# A minibinder for a carboxymuconolactone decarboxylase-like protein

Our target is a bacterial carboxymuconolactone decarboxylase-like domain-containing protein.

Target sequence: MTRLPNVKRDDLSPEDQKIWDRIAAVRVGVRTGAGGPFGVLMHLPALADRVAALEDYFRFDAALPAVDRELVILAAAREMGARYAWVRHEARGREVGTRTEAIETVRANGSLDKLTPRERLLVEIVRSLLRERRLSDELFAHALAELGRQQLIETVTLTGHYGLVALVVNGFDVPPPIGSVTF

Starting binder: MTNDEIREEFLKEMRPQRRGLHKKVKSLAVRNNGLSEEVAEAAQEAFDFLDRYEAAFMKIIDILDEE

Folding the sequences together gives this model.
Amino acid sequence: MTRLPNVKRDDLSPEDQKIWDRIAAVRVGVRTGAGGPFGVLMHLPALADRVAALEDYFRFDAALPAVDRELVILAAAREMGARYAWVRHEARGREVGTRTEAIETVRANGSLDKLTPRERLLVEIVRSLLRERRLSDELFAHALAELGRQQLIETVTLTGHYGLVALVVNGFDVPPPIGSVTF
Amino acid sequence: MTNDEIREEFLKEMRPQRRGLHKKVKSLAVRNNGLSEEVAEAAQEAFDFLDRYEAAFMKIIDILDEE
Repeated sequence: MTRLPNVKRDDLSPEDQKIWDRIAAVRVGVRTGAGGPFGVLMHLPALADRVAALEDYFRFDAALPAVDRELVILAAAREMGARYAWVRHEARGREVGTRTEAIETVRANGSLDKLTPRERLLVEIVRSLLRERRLSDELFAHALAELGRQQLIETVTLTGHYGLVALVVNGFDVPPPIGSVTF
Repeated sequence: MTNDEIREEFLKEMRPQRRGLHKKVKSLAVRNNGLSEEVAEAAQEAFDFLDRYEAAFMKIIDILDEE
């Protein structure tokens, strides 16, 4: 059970309702009151607005393709134990075309041998950042060569954003949807 | 131009469309004091259409790479 109740739109000021409406427009969990990280963050609407704006950059304005975005998110969620984020993004990954074998490889949290070279690189970046808090010189050079400057910055920053999301859902005990299978 | 450069150019062309759609959906949500579930689902379908369009274009290039 989540440690804070989900915010209700009707309890917000008119100005904060505009923030809620912007966030809810593209987030079914917010619209329906099902929760998620924004069910917590909307206790502080100005903060939620800024977190949502960063997340929306990755969803709607990033150069990193959607299939890669979802794999990075899944890898971050797996490393952080963020089961809510895992469930939401496994579904989204399948919708945007992230390979089932890539999703299952990340879920298993083991060998990356079944991944394509690009998928492996992305998951290695995420794991290196979250486990070692750095990229080795070799991994950095490889990542820059394969992704270019923009997509590398986006991959690193997206990893951090889903670290933030993971800490919110884990810290406030936001559960995955009832009956979901995670890891 | 290489096939990878063509992919990058296409993705650059797609980004303003995604950003524009997102801005419109947010504006509609504020102006209407929220979106009904029916309207929100229609908006999601518009985003999904952009995803499918992009995937179809990438498939063209992928096939050419295999030839």

Every structure and binding change I describe is a computational prediction, not a measurement.

## Around the target's Phe60 and Arg31

Trial 1 is Phe47→Pro, in the binder's second helix, where the phenylalanine rests against the target's Val26 and Phe60. The predicted change in binding is a large decrease from the starting design, our incumbent. No reliable complex emerges. Proline probably costs us twice, removing the aromatic ring and disrupting the helix.

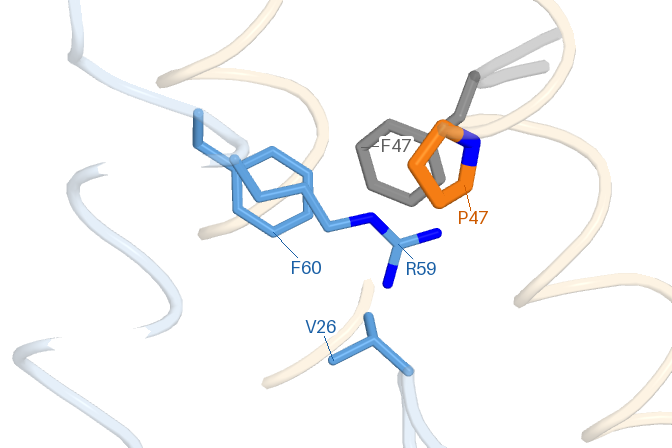
Phe47→Pro, with the old side chain gray, the new one orange, and target Val26, Arg59 and Phe60 blue. Each close-up shows one of several predicted models, with close polar atoms joined by dashes; the text counts only contacts that most of the models share.

Trial 2 is Arg15→Lys + Glu37→Leu. Arg15, in the first helix, lies along target Asp61, Ala62 and Ala63; Glu37, in the second, forms a salt bridge with target Arg31. Seemingly, this variant's predicted affinity is lower than the incumbent's. Its placement is uncertain, but leucine cannot pair with arginine's charge, which may explain the drop.

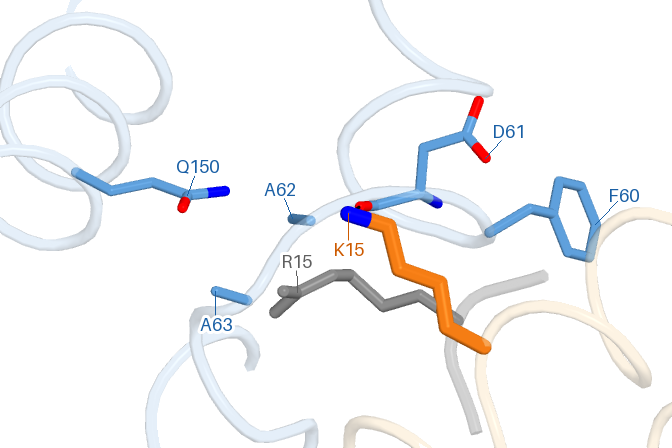
Arg15→Lys beside target Phe60, Asp61, Ala62 and Ala63.

Trial 3, Val25→Tyr + Glu37→Arg, replaces a first-helix valine touching target Ala25, and that same glutamate. The way I read the prediction, this is a large loss for binding. There is no dependable pose. I suspect the new arginine repels target Arg31, though tyrosine may also be too bulky.

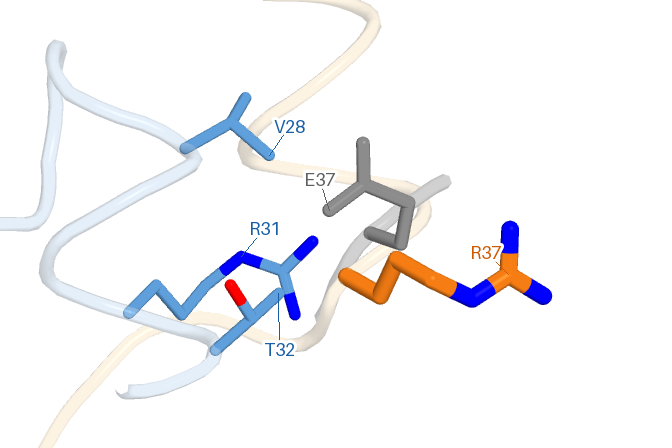
Glu37→Arg beside target Val28, Arg31 and Thr32.

Trial 4 is Arg19→Glu + Ala29→Arg + Gln44→Met + Asp48→Asn. On the first helix, Arg19 pairs with target Asp61, and Ala29 touches target Asp21. On the second, Gln44 grazes target Arg92, while Asp48 forms a salt bridge with it. The computed binding call is a large loss, with no convincing placement. Reversing the charge opposite Asp61 is one plausible cause.

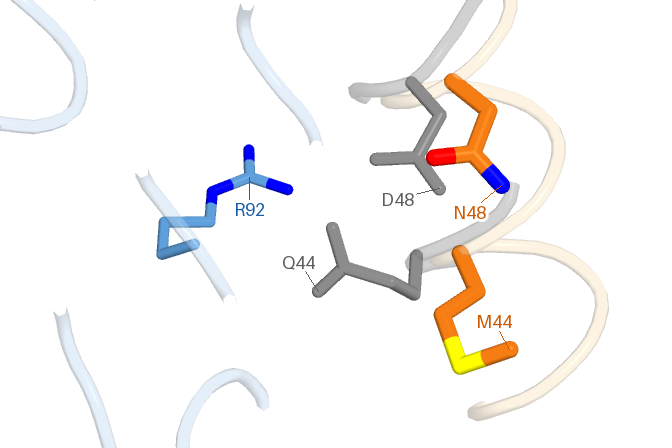
Gln44→Met + Asp48→Asn near target Arg92, with the variant overlaid on the earlier design's pose.

Trial 5 is Leu11→Arg + Arg15→Glu + Leu35→Glu + Asp51→Glu. First-helix Leu11 meets target Pro65, Arg15 meets the target's Asp61 region, loop residue Leu35 covers target Ala25, and second-helix Asp51 pairs with target Arg92. The modelled change is a large decrease in binding, and the contacts are unresolved. Putting charges into hydrophobic contacts could be responsible, as could an acid beside Asp61.

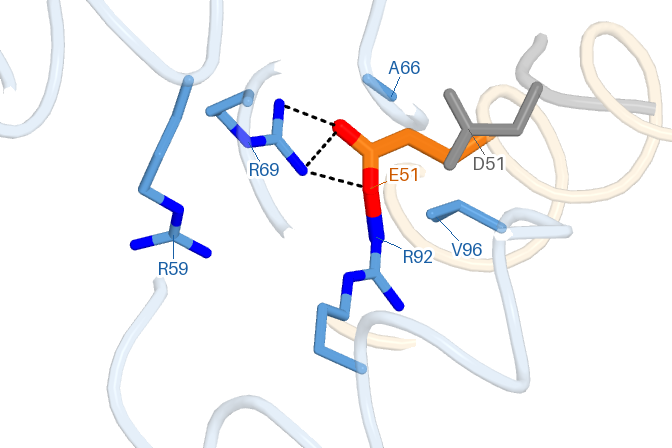
Asp51→Glu among target Arg59, Ala66, Arg69, Arg92 and Val96.

Trial 6 is Glu37→Leu alone, replacing the partner of target Arg31. Its affinity, as predicted, appears lower than the incumbent's. Again we have no trustworthy pose, but we learn that this substitution is enough for a loss like that in trial 2. The salt bridge probably matters.

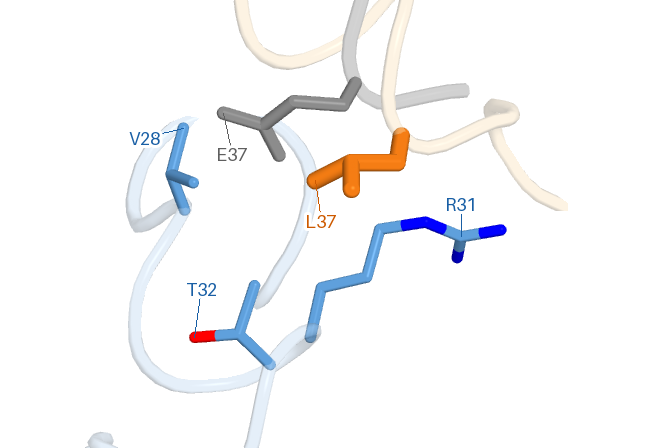
Glu37→Leu beside target Val28, Arg31 and Thr32.

## Toward the target's Glu95 and Pro65

Trial 7 is Arg18→Lys + Leu21→Ala + Asn33→Gly + Asp48→Ser. In the first helix, Arg18 leans on target Phe60, and Leu21 has no lasting target contact. Asn33, in the loop, hydrogen-bonds through its backbone to target Arg9, and Asp48 pairs with target Arg92. As I see it, this is a predicted gain for binding, and the variant becomes the incumbent.

Lys18 and Gly33 keep the old contacts, although the lysine sits near the like-charged target Arg69. Ser48 now hydrogen-bonds to target Glu95. Elsewhere, binder Asp51 gains contact with target Ala66 and a salt bridge to target Arg69, and binder Arg52 pairs with Glu95. Removing the acid at position 48 may let this helix settle beside Glu95, but I cannot credit any single substitution.

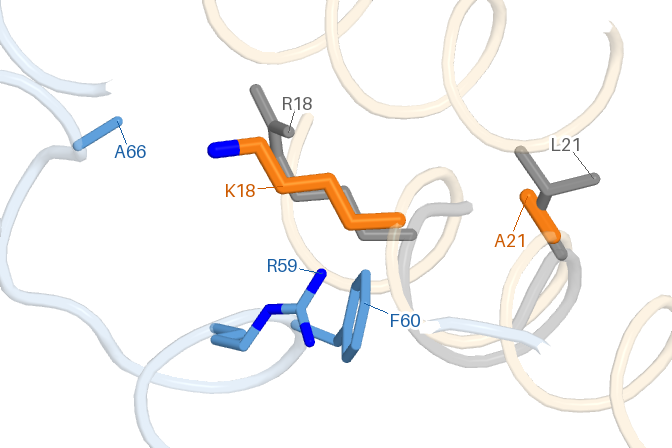
Arg18→Lys + Leu21→Ala with target Arg59, Phe60 and Ala66.

Trial 8 is Arg15→Lys + Glu37→Pro + Ser48→Ala + Arg52→Ala. Arg15 lies by target Asp61, Glu37 pairs with target Arg31, and Ser48 and Arg52 both engage target Glu95. The predicted call is a large loss of binding, without a credible complex. The new side chains cannot supply those polar bonds to Arg31 and Glu95, which likely contributes.

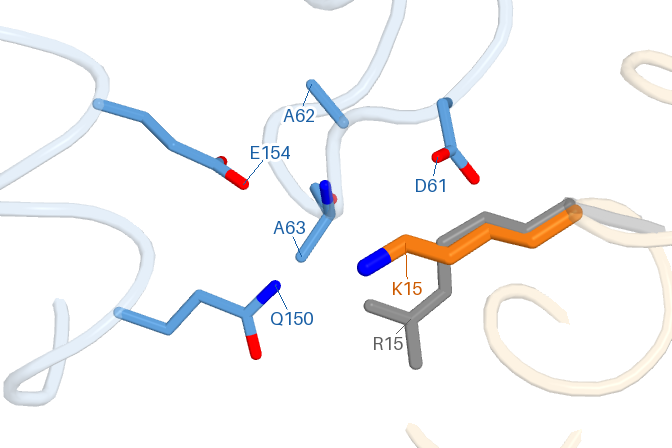
Arg15→Lys near target Asp61, Ala62 and Ala63, with the variant overlaid on the earlier design's pose.

Trial 9, Met58→Leu, changes a second-helix residue with no consistent target contact. The computed change in binding is an increase, so we carry it forward. Leu58 now nestles against target Pro65. Its branched, less flexible side chain probably makes a better hydrophobic partner for the proline ring.

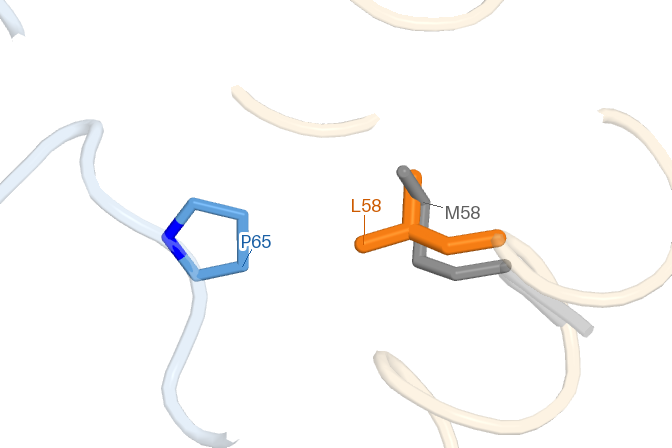
Met58→Leu beside target Pro65.

Trial 10 is Glu67→Gln, at the binder's C-terminus, which has no steady hold on the target. Predicted affinity seems about the same, and the incumbent stays. Glutamine finds no partner either, so this charge presumably matters little.

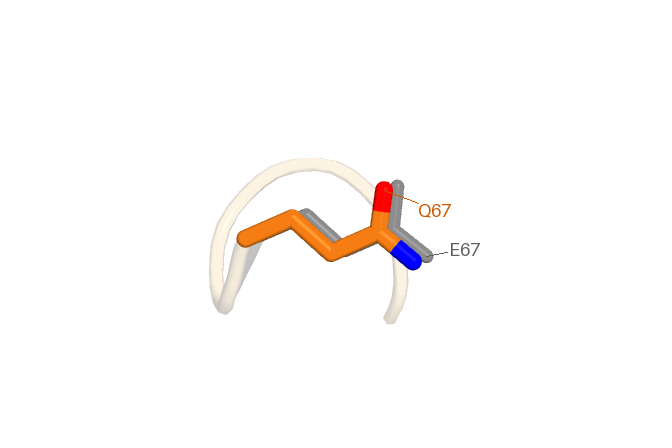
Glu67→Gln, with no target residue near enough to draw.

## Around binder positions 15 and 44

Trial 11 is Arg15→Tyr, at the contact with target Asp61, Ala62 and Ala63. To my eye, the prediction is a loss for binding. Tyrosine only brushes target Phe60 and Asp61, and binder His22 loses its hydrogen bond and packing with target Asp56. The rigid ring may fit this stretch poorly and shift the first helix.

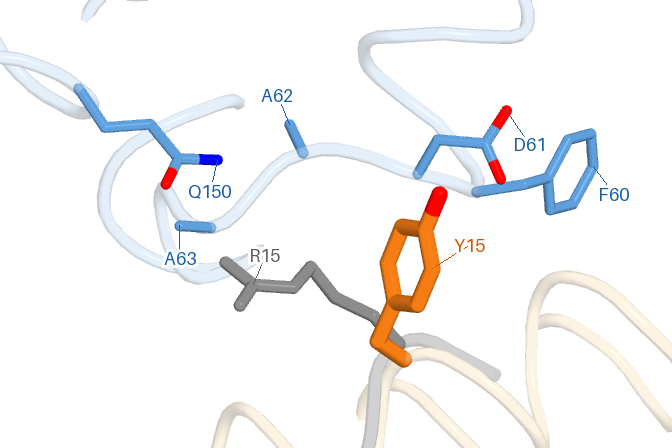
Arg15→Tyr beside target Phe60, Asp61, Ala62 and Ala63.

Trial 12 is Lys26→Gln + Gln44→Glu. First-helix Lys26 lies against target Arg22, while Gln44 skims target Val26, Arg59 and Arg92. The modelled binding call is a loss. Yet Gln26 keeps the packing and hydrogen-bonds to Arg22's backbone and to target Asp56, while Glu44 pairs with target Arg31. These contacts do not explain the result.

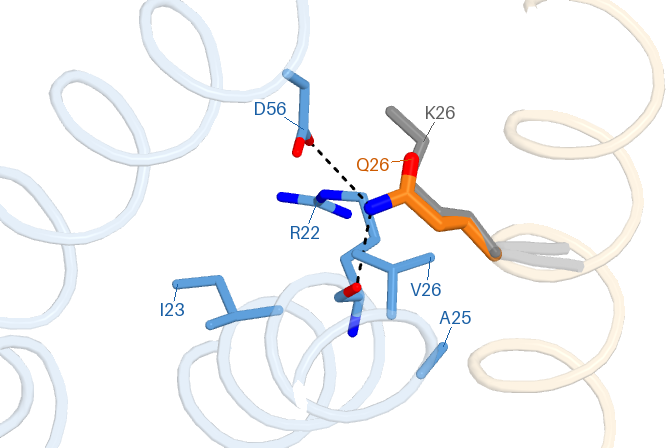
Lys26→Gln among target Arg22, Ala25, Val26 and Asp56.

Trial 13, Gln44→Arg + Asp51→Glu, changes that same lightly engaged glutamine, plus the aspartate that touches target Ala66 and Val96 and pairs with target Arg69. The predicted change is a decrease in binding. Glu51 keeps those contacts, and Arg44 pairs with target Glu95, but binder Arg52 stops packing there. Binder Arg15 trades packing against target Asp61 for a hydrogen bond to its backbone. Perhaps Arg44 and Arg52 compete for Glu95, though the longer acid could also contribute.

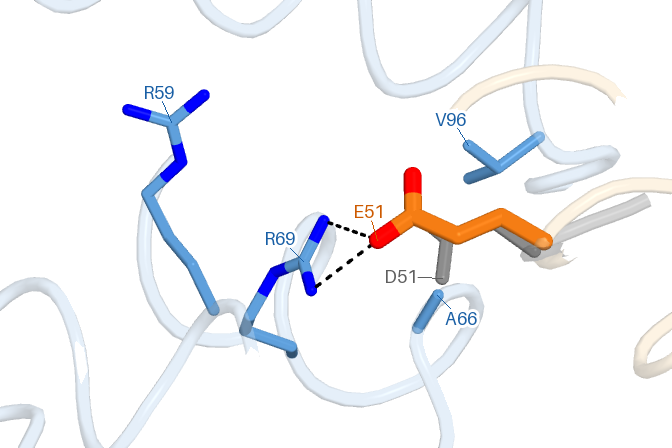
Asp51→Glu among target Arg59, Ala66, Arg69 and Val96.

Trial 14 is Gln17→Ile + Gln44→Glu. First-helix Gln17 has no regular target partner, and Gln44 has only its glancing contacts. Seemingly, the computed affinity is higher, and this becomes the incumbent. Glu44 forms a salt bridge with target Arg31, Ile17 stays unengaged, and binder Arg52 loses its salt bridge to target Glu95. Another acid beside Arg31 makes chemical sense, but trial 12 had it too and lost, so the accompanying substitutions evidently matter.

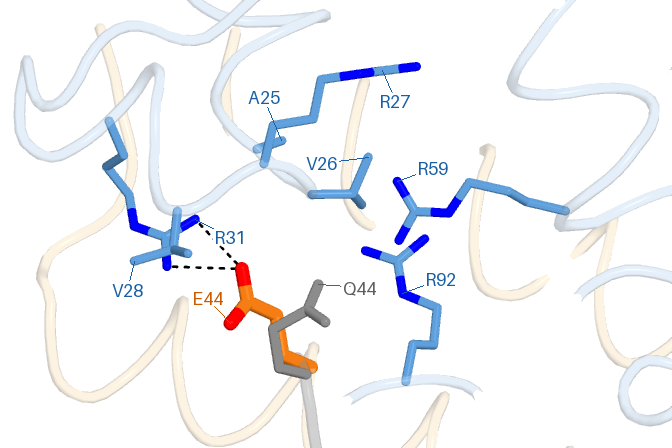
Gln44→Glu near target Val26, Arg31, Arg59 and Arg92.

## Along the second helix

Trial 15 is Lys24→Leu + Glu37→Asp. First-helix Lys24 makes no sustained target contact, and Glu37 pairs with target Arg31. The way I see it, this is a large predicted loss for binding. Asp37 keeps the salt bridge, Leu24 finds no partner, and binder Arg52 even regains its bridge to target Glu95. The contacts leave this drop unexplained.

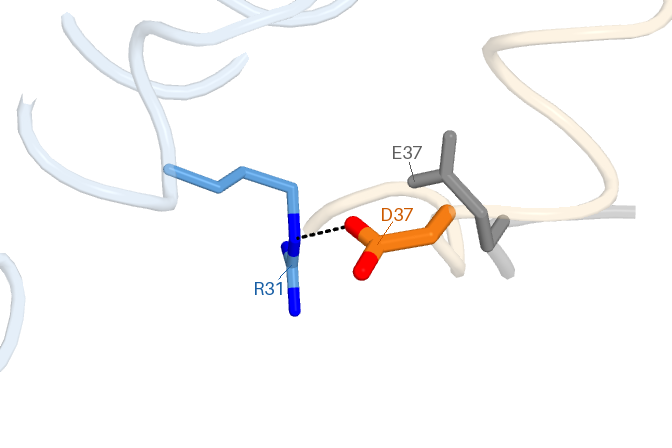
Glu37→Asp beside target Arg31.

Trial 16 is Arg15→Lys + Ala40→Arg + Glu54→Trp + Leu58→Ala. Arg15 hydrogen-bonds to the backbone of target Asp61. Along the second helix, Ala40 touches target Arg31, Glu54 and Leu58 touch target Pro65, and Glu54 also hydrogen-bonds to the backbone of target Ala66. The computed call is a large loss of binding, with no settled pose. Repulsion at Arg31 and disrupted packing around Pro65 are both plausible.

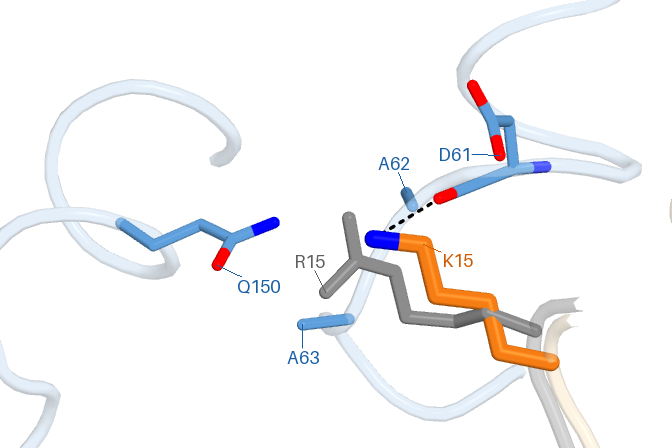
Arg15→Lys beside target Asp61, Ala62, Ala63 and Gln150.

Trial 17, Glu37→Asp + Ile61→Leu, changes a partner of target Arg31 and a second-helix residue without steady target contact. The predicted change in binding is essentially none, so the incumbent stays. Asp37 keeps the salt bridge, and Leu61 remains unengaged. The shorter acid looks tolerable here, which casts suspicion on Lys24→Leu in trial 15 without isolating it.

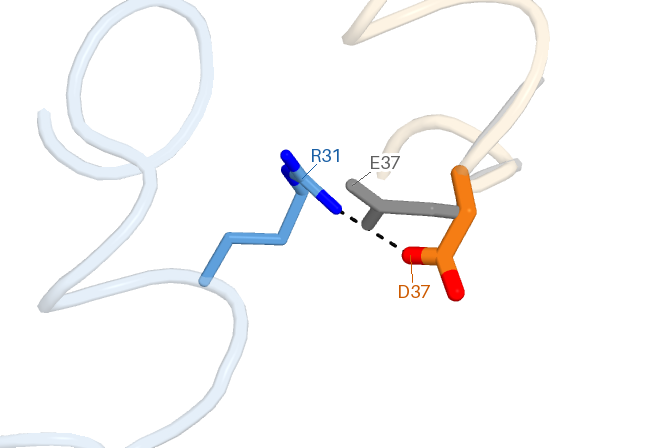
Glu37→Asp with target Arg31.

## The whole interface

The best design is the one from trial 14, predicted to bind far better than the start. It carries Gln17→Ile + Arg18→Lys + Leu21→Ala + Asn33→Gly + Gln44→Glu + Asp48→Ser + Met58→Leu.

Final binder: MTNDEIREEFLKEMRPIKRGAHKKVKSLAVRNGGLSEEVAEAAEEAFSFLDRYEAAFLKIIDILDEE

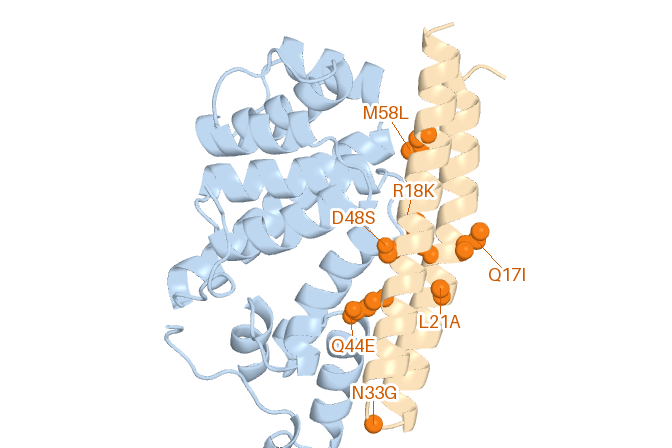
The final complex, with the target pale blue, the binder pale orange, and side chains that differ from the start as orange spheres.

So what does this target want? The predictions favor hydrophobic side chains on its nonpolar patches: binder Phe47 against target Val26 and Phe60, Leu35 against target Ala25, and Leu11 and Leu58 against target Pro65. Leu58 is the only gain traced to a single substitution.

Around those patches, they favor complementary polar groups: acids at binder positions 37 and 44 for target Arg31, aspartate at 51 for target Arg69, and serine at 48 with arginine at 52 beside target Glu95. On the first helix, the favored design keeps Arg15 and Arg19 at target Asp61, and His22 at target Asp56.

They disfavor proline at binder position 47, tyrosine at 15, and losing the acid at 37. Less directly, they warn against charging the hydrophobic contacts or placing like charges opposite target Arg31 and Asp61. And an added hydrogen bond or salt bridge is no guarantee of better predicted binding.